Covering a patch of aromatic and aliphatic side chains without stranding the charged and amide groups among them was the chemical problem at this site. The target was an FAD-dependent blue-light sensor from Maribacter, and the binder was an 87-residue miniprotein. All structures and binding effects described here came from computation, and none was measured.

Target sequence: MHELTYRSTAKSNLTKDDLENILTTSVANNKNLNITGCLIYHKGMFVQTLQGAKDHIFNVFNNIESDMRHVEVNLLWEGSATKAVFDGWHMAYYSPDEKTDEVELKVFENNLLILSSYHNNDSASVRLFWKQIKSLIFEH

Starting binder sequence: GSSNATYEERKRVLEIIAEILKEDFGIDLSKDIDLDLEPPEMFAKAKRPAYGLLFFTIYVMARHKYGLKNVSREQVKEVVKEVLEQL

Structure prediction before any mutation:
Amino acid sequence: MHELTYRSTAKSNLTKDDLENILTTSVANNKNLNITGCLIYHKGMFVQTLQGAKDHIFNVFNNIESDMRHVEVNLLWEGSATKAVFDGWHMAYYSPDEKTDEVELKVFENNLLILSSYHNNDSASVRLFWKQIKSLIFEH
Amino acid sequence: GSSNATYEERKRVLEIIAEILKEDFGIDLSKDIDLDLEPPEMFAKAKRPAYGLLFFTIYVMARHKYGLKNVSREQVKEVVKEVLEQL
Repeated sequence: MHELTYRSTAKSNLTKDDLENILTTSVANNKNLNITGCLIYHKGMFVQTLQGAKDHIFNVFNNIESDMRHVEVNLLWEGSATKAVFDGWHMAYYSPDEKTDEVELKVFENNLLILSSYHNNDSASVRLFWKQIKSLIFEH
Repeated sequence: GSSNATYEERKRVLEIIAEILKEDFGIDLSKDIDLDLEPPEMFAKAKRPAYGLLFFTIYVMARHKYGLKNVSREQVKEVVKEVLEQL
């Protein structure tokens, strides 16, 4: 089993419908390829960790790199993995609109912090994923 | 642990979480989360992403503290209360 974590900058004109389509498509495609992990959109950034068969993961990542809905795709880590972390699922979430949903945004951020404390797996990719998420939460 | 829980055991816990949120805390997620979906789609298709994530957070904490096979409704309620207090 193989794993990777990347971070990218979303295009500034993405709508809520665009985000919902990105997340729904990601969950469906990764399920079909037996890829597990988590995709978070927050503060204009995508952060994703993936675990699965190496050829499947890199095929998905090649498609991610060519996706016009983000730029500055940065592969932060890739390597061998021994165990799936996210209950064998691929999870995907986007943050609420900070201008209209400030309370929901705080709920979203606080839940991410709670979740980061309960992942006991020593996977390097997953630890880096949560480090990036915490960095985004505490920026500004 | 939780890696040995059946689909039905996981689904039972998810249903208990939804019931407690509604009945004991006034948080009705029936319009946000479709409990008839499989968990990946269930969380990804939540209409308000913060509440899809909240639901998953409670599930993860309940699994971590008690496991999923025989966790009681009162133990799940304790977890729900603990998560909401951190928000």

The binder's third helix supplied much of the starting interface. Its Leu53 sat among target Tyr93, Phe108, Asn111, Leu112 and Leu115, while its Phe56 joined Phe43, from the second helix, against target Trp89 and Met91. Binder Glu41 and Arg63 formed salt bridges with target Lys31 and Asp87, respectively. This sequence was the first baseline, and each design was made from and compared with the baseline of the moment.

The first design, Pro40Gly with Leu53Phe, was predicted to bind more weakly. In the binder's second helix, Pro40 had rested on target Trp89, which glycine only grazed. Phe53 kept the leucine's neighbours and also reached target Ile40. The loss of proline's rigid ring or crowding by phenylalanine could have been responsible.

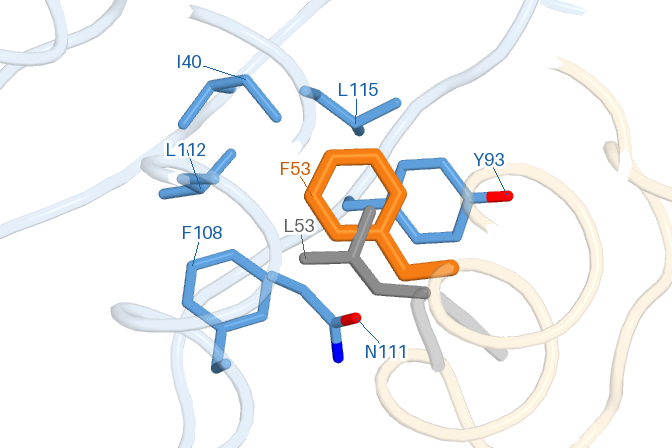
Leu53Phe near target Ile40, Tyr93, Phe108 and Leu112, with the old side chain gray, the new one orange and target residues blue. Throughout, dashed lines are the polar contacts of just the one model drawn; the text counts only contacts that most of the models share.

Tyr51Lys with Leu53Phe gave a design predicted to bind much more weakly. On the third helix, Tyr51 had lain against target Glu104, but lysine found no lasting partner despite its complementary charge. Phe53 again reached target Ile40, while binder Thr57 lost its hydrogen bond to target Asn111. The recurrence of Phe53 made it a suspect, although it was never tried alone.

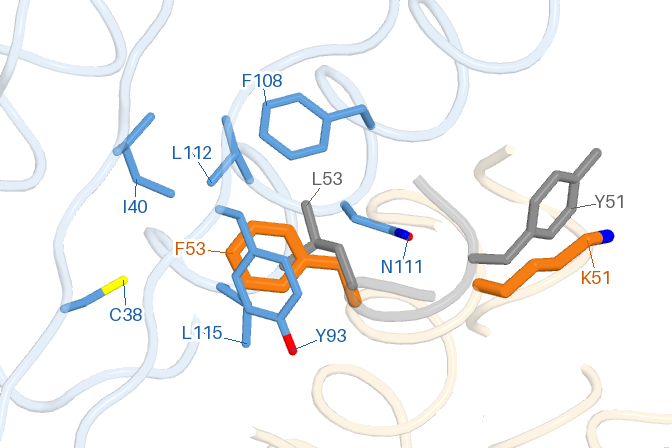
Leu53Phe and Tyr51Lys, with target Ile40, Tyr93, Phe108 and Leu115.

With Pro49Leu and Arg63Gly, both in the third helix, the binder was predicted to bind more weakly. Leu49 added target Tyr93 to the proline's contact with Tyr94, but Gly63 gave up the salt bridge to target Asp87. Glycine tends to destabilize a helix, whereas proline suits its first turn, so either change may have loosened the structure.

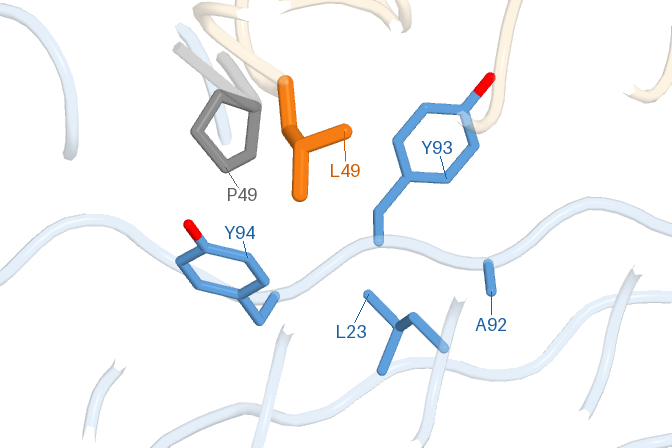
Pro49Leu beside target Tyr93 and Tyr94.

Enlarging neighbouring third-helix residues through Phe56Trp and Thr57Phe also weakened predicted binding. Trp56 kept target Leu115 but lost Trp89 and Met91. Phe57 reached target Tyr118 but could not make threonine's hydrogen bond to Asn111. The larger rings apparently fitted this stretch poorly.

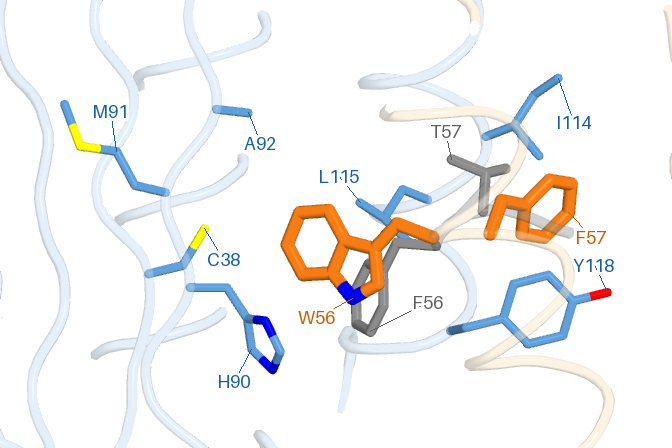
Phe56Trp and Thr57Phe, with target Met91, Ile114, Leu115 and Tyr118.

Phe43Ile with Phe56Leu left predicted binding about the same, and the baseline stood. Ile43 retained only target Tyr93, letting go of Trp89 and Met91, while Leu56 kept all of the phenylalanine's partners. Aliphatic side chains thus seemed adequate for this greasy patch.

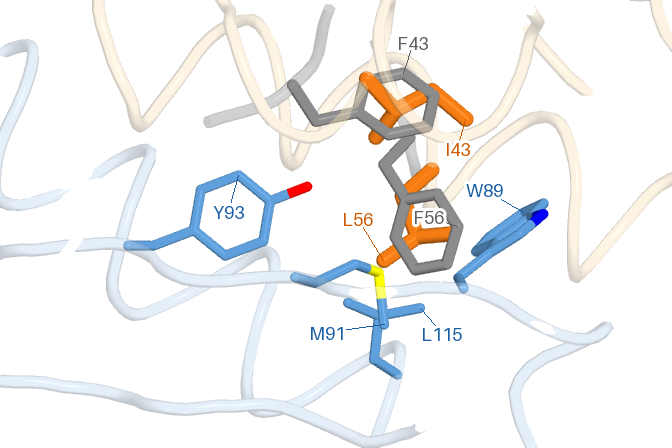
Phe56Leu and Phe43Ile, with target Trp89, Met91, Tyr93 and Leu115.

The design carrying Pro49Lys and Thr57Arg was predicted to bind more weakly. Lys49 gained a salt bridge to target Glu20 and a backbone hydrogen bond to Glu104, and Arg57 preserved the threonine's contacts. Binder Tyr51, Leu54 and Gln86 lost contacts, however. The cost of confining long, charged side chains beside hydrophobic ones may have outweighed the new bonds.

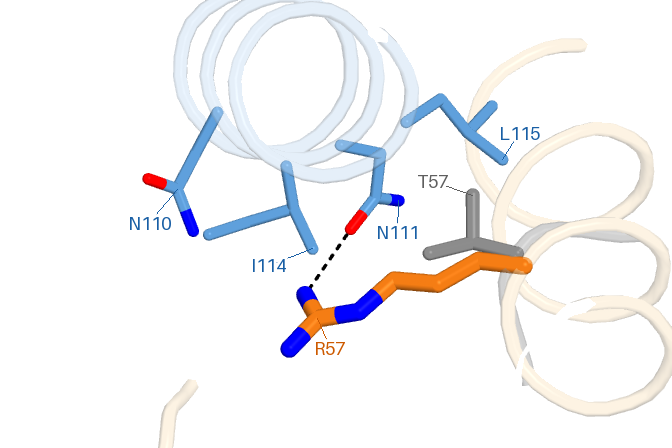
Thr57Arg beside target Asn111, Ile114 and Leu115.

Met61Ala with Arg63Leu was predicted to bind more tightly, and this design became the baseline. Late in the third helix, Ala61 still touched target Tyr118 as methionine had, and binder Val60 now met that ring too. Leu63 stayed against target Asp87 without the salt bridge. A small, helix-favoring alanine may have let the helix settle, but the Val60 contact had also appeared in weaker designs and could not explain the gain alone.

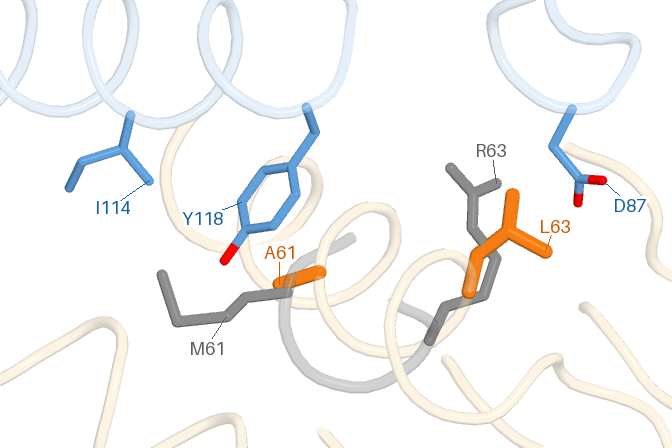
Met61Ala and Arg63Leu, with target Asp87, Ile114 and Tyr118.

Phe43Tyr and Tyr59Met together made no appreciable difference to predicted binding and were not kept. Phe43 had touched only target Met91 in this baseline, whereas tyrosine also reached Trp89 and Tyr93. On the third helix, Met59 remained against target Trp89 but lacked tyrosine's hydrogen bonds to it and to Asp87. Gains and losses may have cancelled.

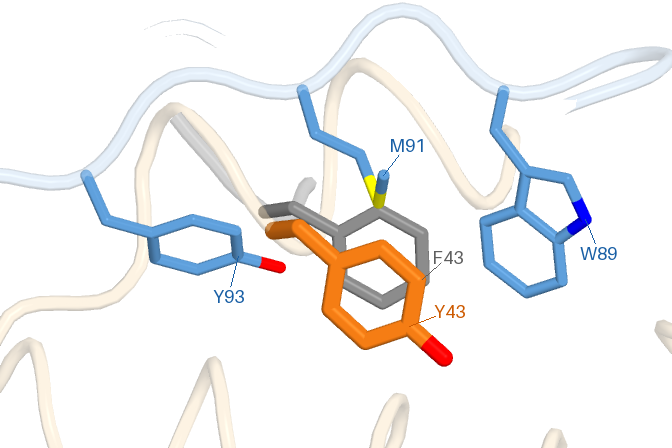
Phe43Tyr beside target Trp89, Met91 and Tyr93.

Combining Ala44Gln with Phe56Tyr produced a design predicted to bind more tightly, and both changes entered the baseline. In the second helix, Ala44 had met only target Val27; glutamine extended to Met91 and Ala92 and hydrogen-bonded to the Ala92 backbone. Tyr56 lost target Phe86 but kept Trp89, Met91 and Leu115. An amide is well suited to pairing with a strand's exposed backbone, which offered a plausible, though unisolated, source of the gain.

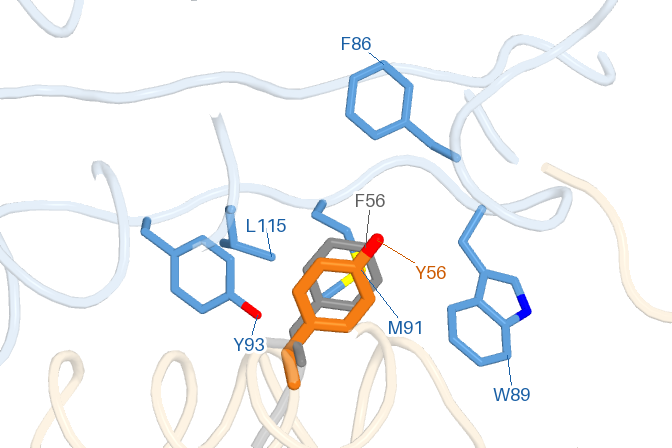
Phe56Tyr with target Phe86, Trp89, Met91 and Leu115.

Predicted binding was essentially unchanged by Arg48His with Leu54His, so neither was retained. In the loop before the third helix, His48 added target Pro96 to the arginine's contact with Glu104. His54 hydrogen-bonded to target Asn111, which leucine had simply touched. Binder Ala50 meanwhile lost target Val107 and Phe108, perhaps offsetting these additions.

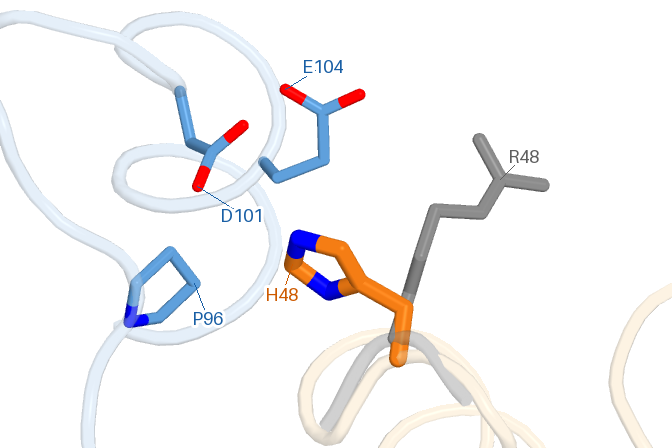
Arg48His near target Pro96, Asp101 and Glu104.

The design with Leu54Arg and Leu63Arg was predicted to bind more tightly and took over as the baseline. Arg54 lay along target Val107 as well as Asn111, probably using its hydrocarbon stem while leaving the charge in water. Leu63 had only brushed target Asp87, and the returning arginine restored the salt bridge. Either could have helped, and the earlier gain with Leu63 may therefore have owed more to Ala61.

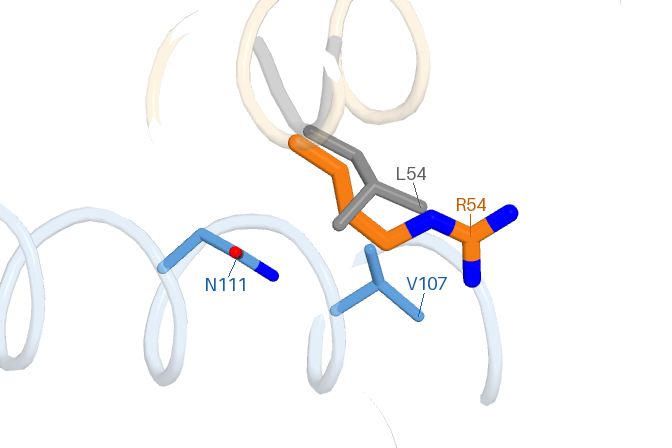
Leu54Arg beside target Val107 and Asn111.

After Glu41Tyr and Val83Thr, the binder was predicted to bind more weakly. Tyr41 still touched target Lys31 but could not replace glutamate's salt bridge. Position 83, in the fourth helix, had little target contact as either residue. The lost charge pair was the visible cost, though a polar threonine might also have unsettled the binder's fold.

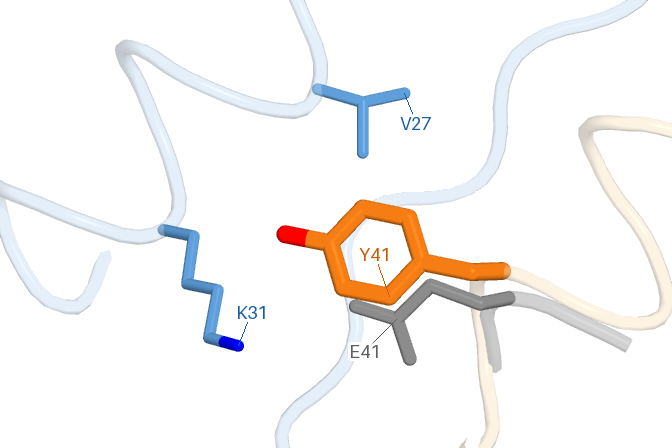
Glu41Tyr beside target Val27 and Lys31.

Phe43Met with Leu53Pro was predicted to bind far more weakly. Met43 kept target Trp89 but lost Met91, and Pro53 kept target Tyr93 and Phe108 but lost Asn111 and Leu112. Proline beyond a helix's first turn disrupts backbone hydrogen bonding, so it probably distorted the main binding helix as well as underfilling the pocket.

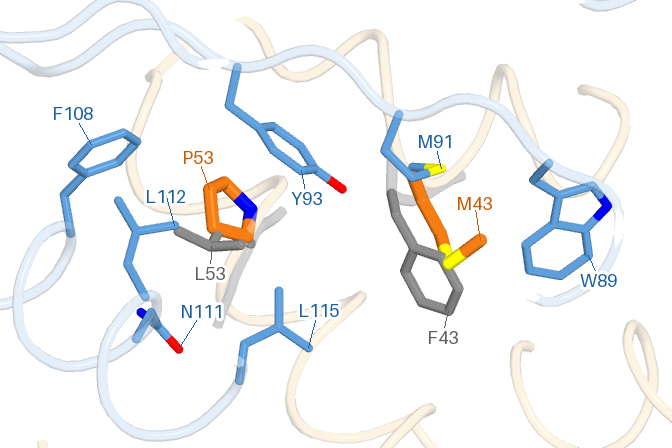
Leu53Pro and Phe43Met, with target Trp89, Met91, Tyr93, Phe108 and Leu112.

A large fall in predicted binding also followed Pro49Ala with Leu53Ile. Ala49 lost the proline's contact with target Tyr94 and scarcely reached Tyr93. Ile53 gained target Leu115 but lost Tyr93. Isoleucine is as greasy as leucine but branches closer to the backbone, so shape may have mattered, alongside the missing proline.

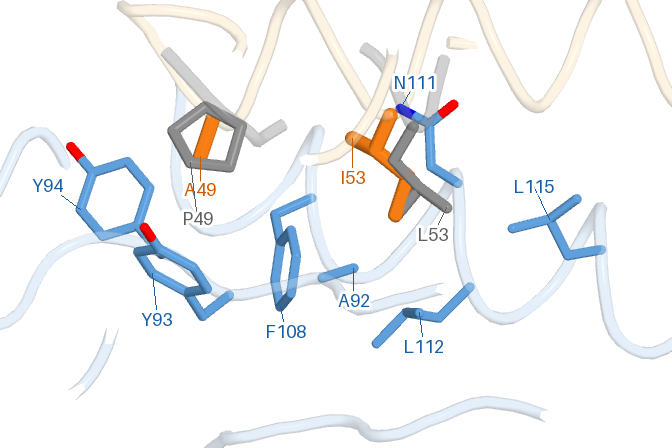
Leu53Ile and Pro49Ala, with target Tyr93, Tyr94, Phe108 and Leu115.

Gln44Trp with Tyr51Met was predicted to bind about as tightly as the baseline, which stayed in place. Trp44 gave up the hydrogen bond to target Ala92 but spread across Thr24, Val27, Met91 and Tyr93. Met51 only skimmed target Val107, where tyrosine had rested. Broader hydrophobic contact at position 44 may have made up for these losses.

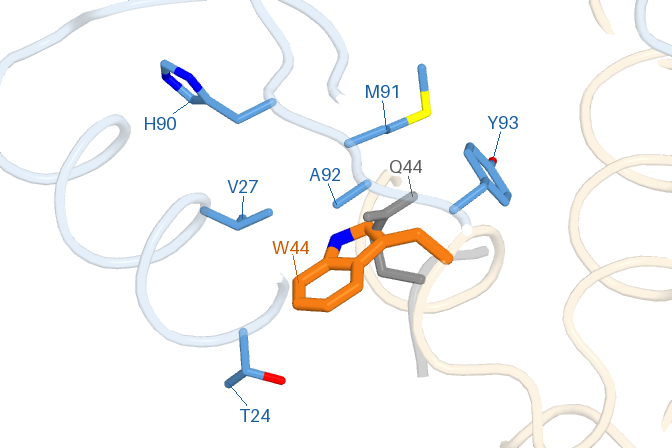
Gln44Trp among target Thr24, Val27, Met91 and Tyr93.

Reverting two positions through Arg54Leu and Tyr56Phe gave a design predicted to bind more weakly. Leu54 kept target Asn111 but lost Val107. Phe56 retained the hydrophobic contacts but lacked the hydroxyl that, in this baseline, hydrogen-bonded to target Asp87. This supported keeping Arg54 and Tyr56 together without separating their contributions.

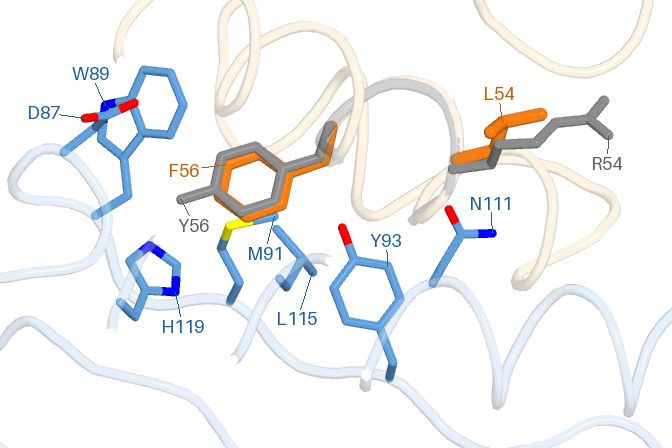
Tyr56Phe and Arg54Leu, with target Asp87, Trp89, Met91, Asn111 and Leu115.

Thr57Gln with Arg63His was predicted to bind far more weakly. Thr57 had nestled against target Asn111, Ile114 and Leu115, and Arg63 had paired with Asp87. The altered binder could not be placed reliably, so its contacts explained nothing. A longer polar group at 57 and a shorter, largely neutral one at 63 were both plausible liabilities.

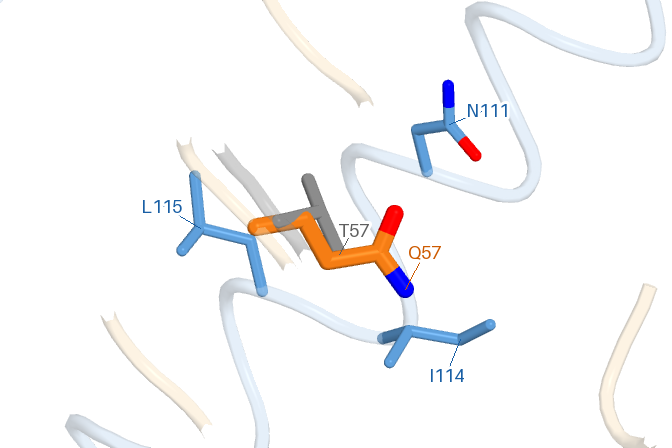
Thr57Gln with target Asn111, Ile114 and Leu115.

The best design overall was the baseline established by Leu54Arg and Leu63Arg. It differed from the start by Ala44Gln, Leu54Arg, Phe56Tyr and Met61Ala, had a confidently modelled interface, and was predicted to bind much more tightly than the starting binder.

Final binder sequence: GSSNATYEERKRVLEIIAEILKEDFGIDLSKDIDLDLEPPEMFQKAKRPAYGLRFYTIYVAARHKYGLKNVSREQVKEVVKEVLEQL

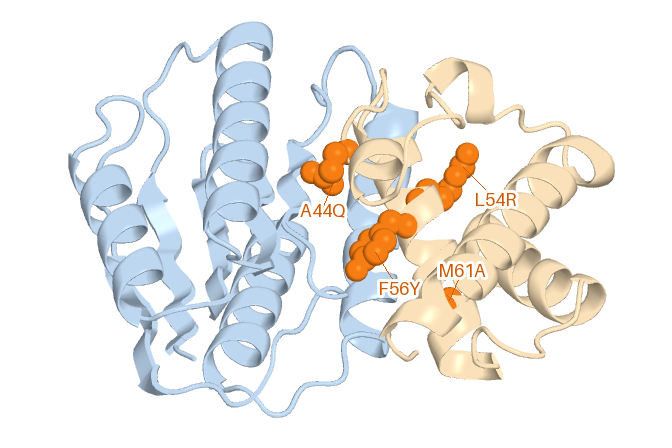
The final complex, with the target pale blue, the binder pale orange and side chains that differ from the start as orange spheres.

The predictions favored a hydrophobic centre with well-placed polar groups around it, although paired changes left each individual preference an inference. In the binder's third helix, they favored Pro49 against target Tyr94, Leu53 among target Tyr93, Phe108 and Leu112, and compact Thr57 against target Asn111, Ile114 and Leu115. Every design that replaced one of these was predicted to bind more weakly. Target Trp89 and Met91 called for hydrophobic cover from binder positions 43 and 56, with tyrosine at 56 also able to hydrogen-bond to target Asp87.

Around that centre, the predictions favored binder Gln44 at the target Ala92 backbone, with tryptophan a tolerated alternative, Arg54 along target Val107, and small Ala61 beside target Tyr118. They also supported Glu41 opposite target Lys31 and Arg63 opposite target Asp87, although one improved design did without the latter. The changes to avoid were phenylalanine, isoleucine or proline at binder position 53, larger side chains at 57, tryptophan at 56, and glycine at 40 or 63.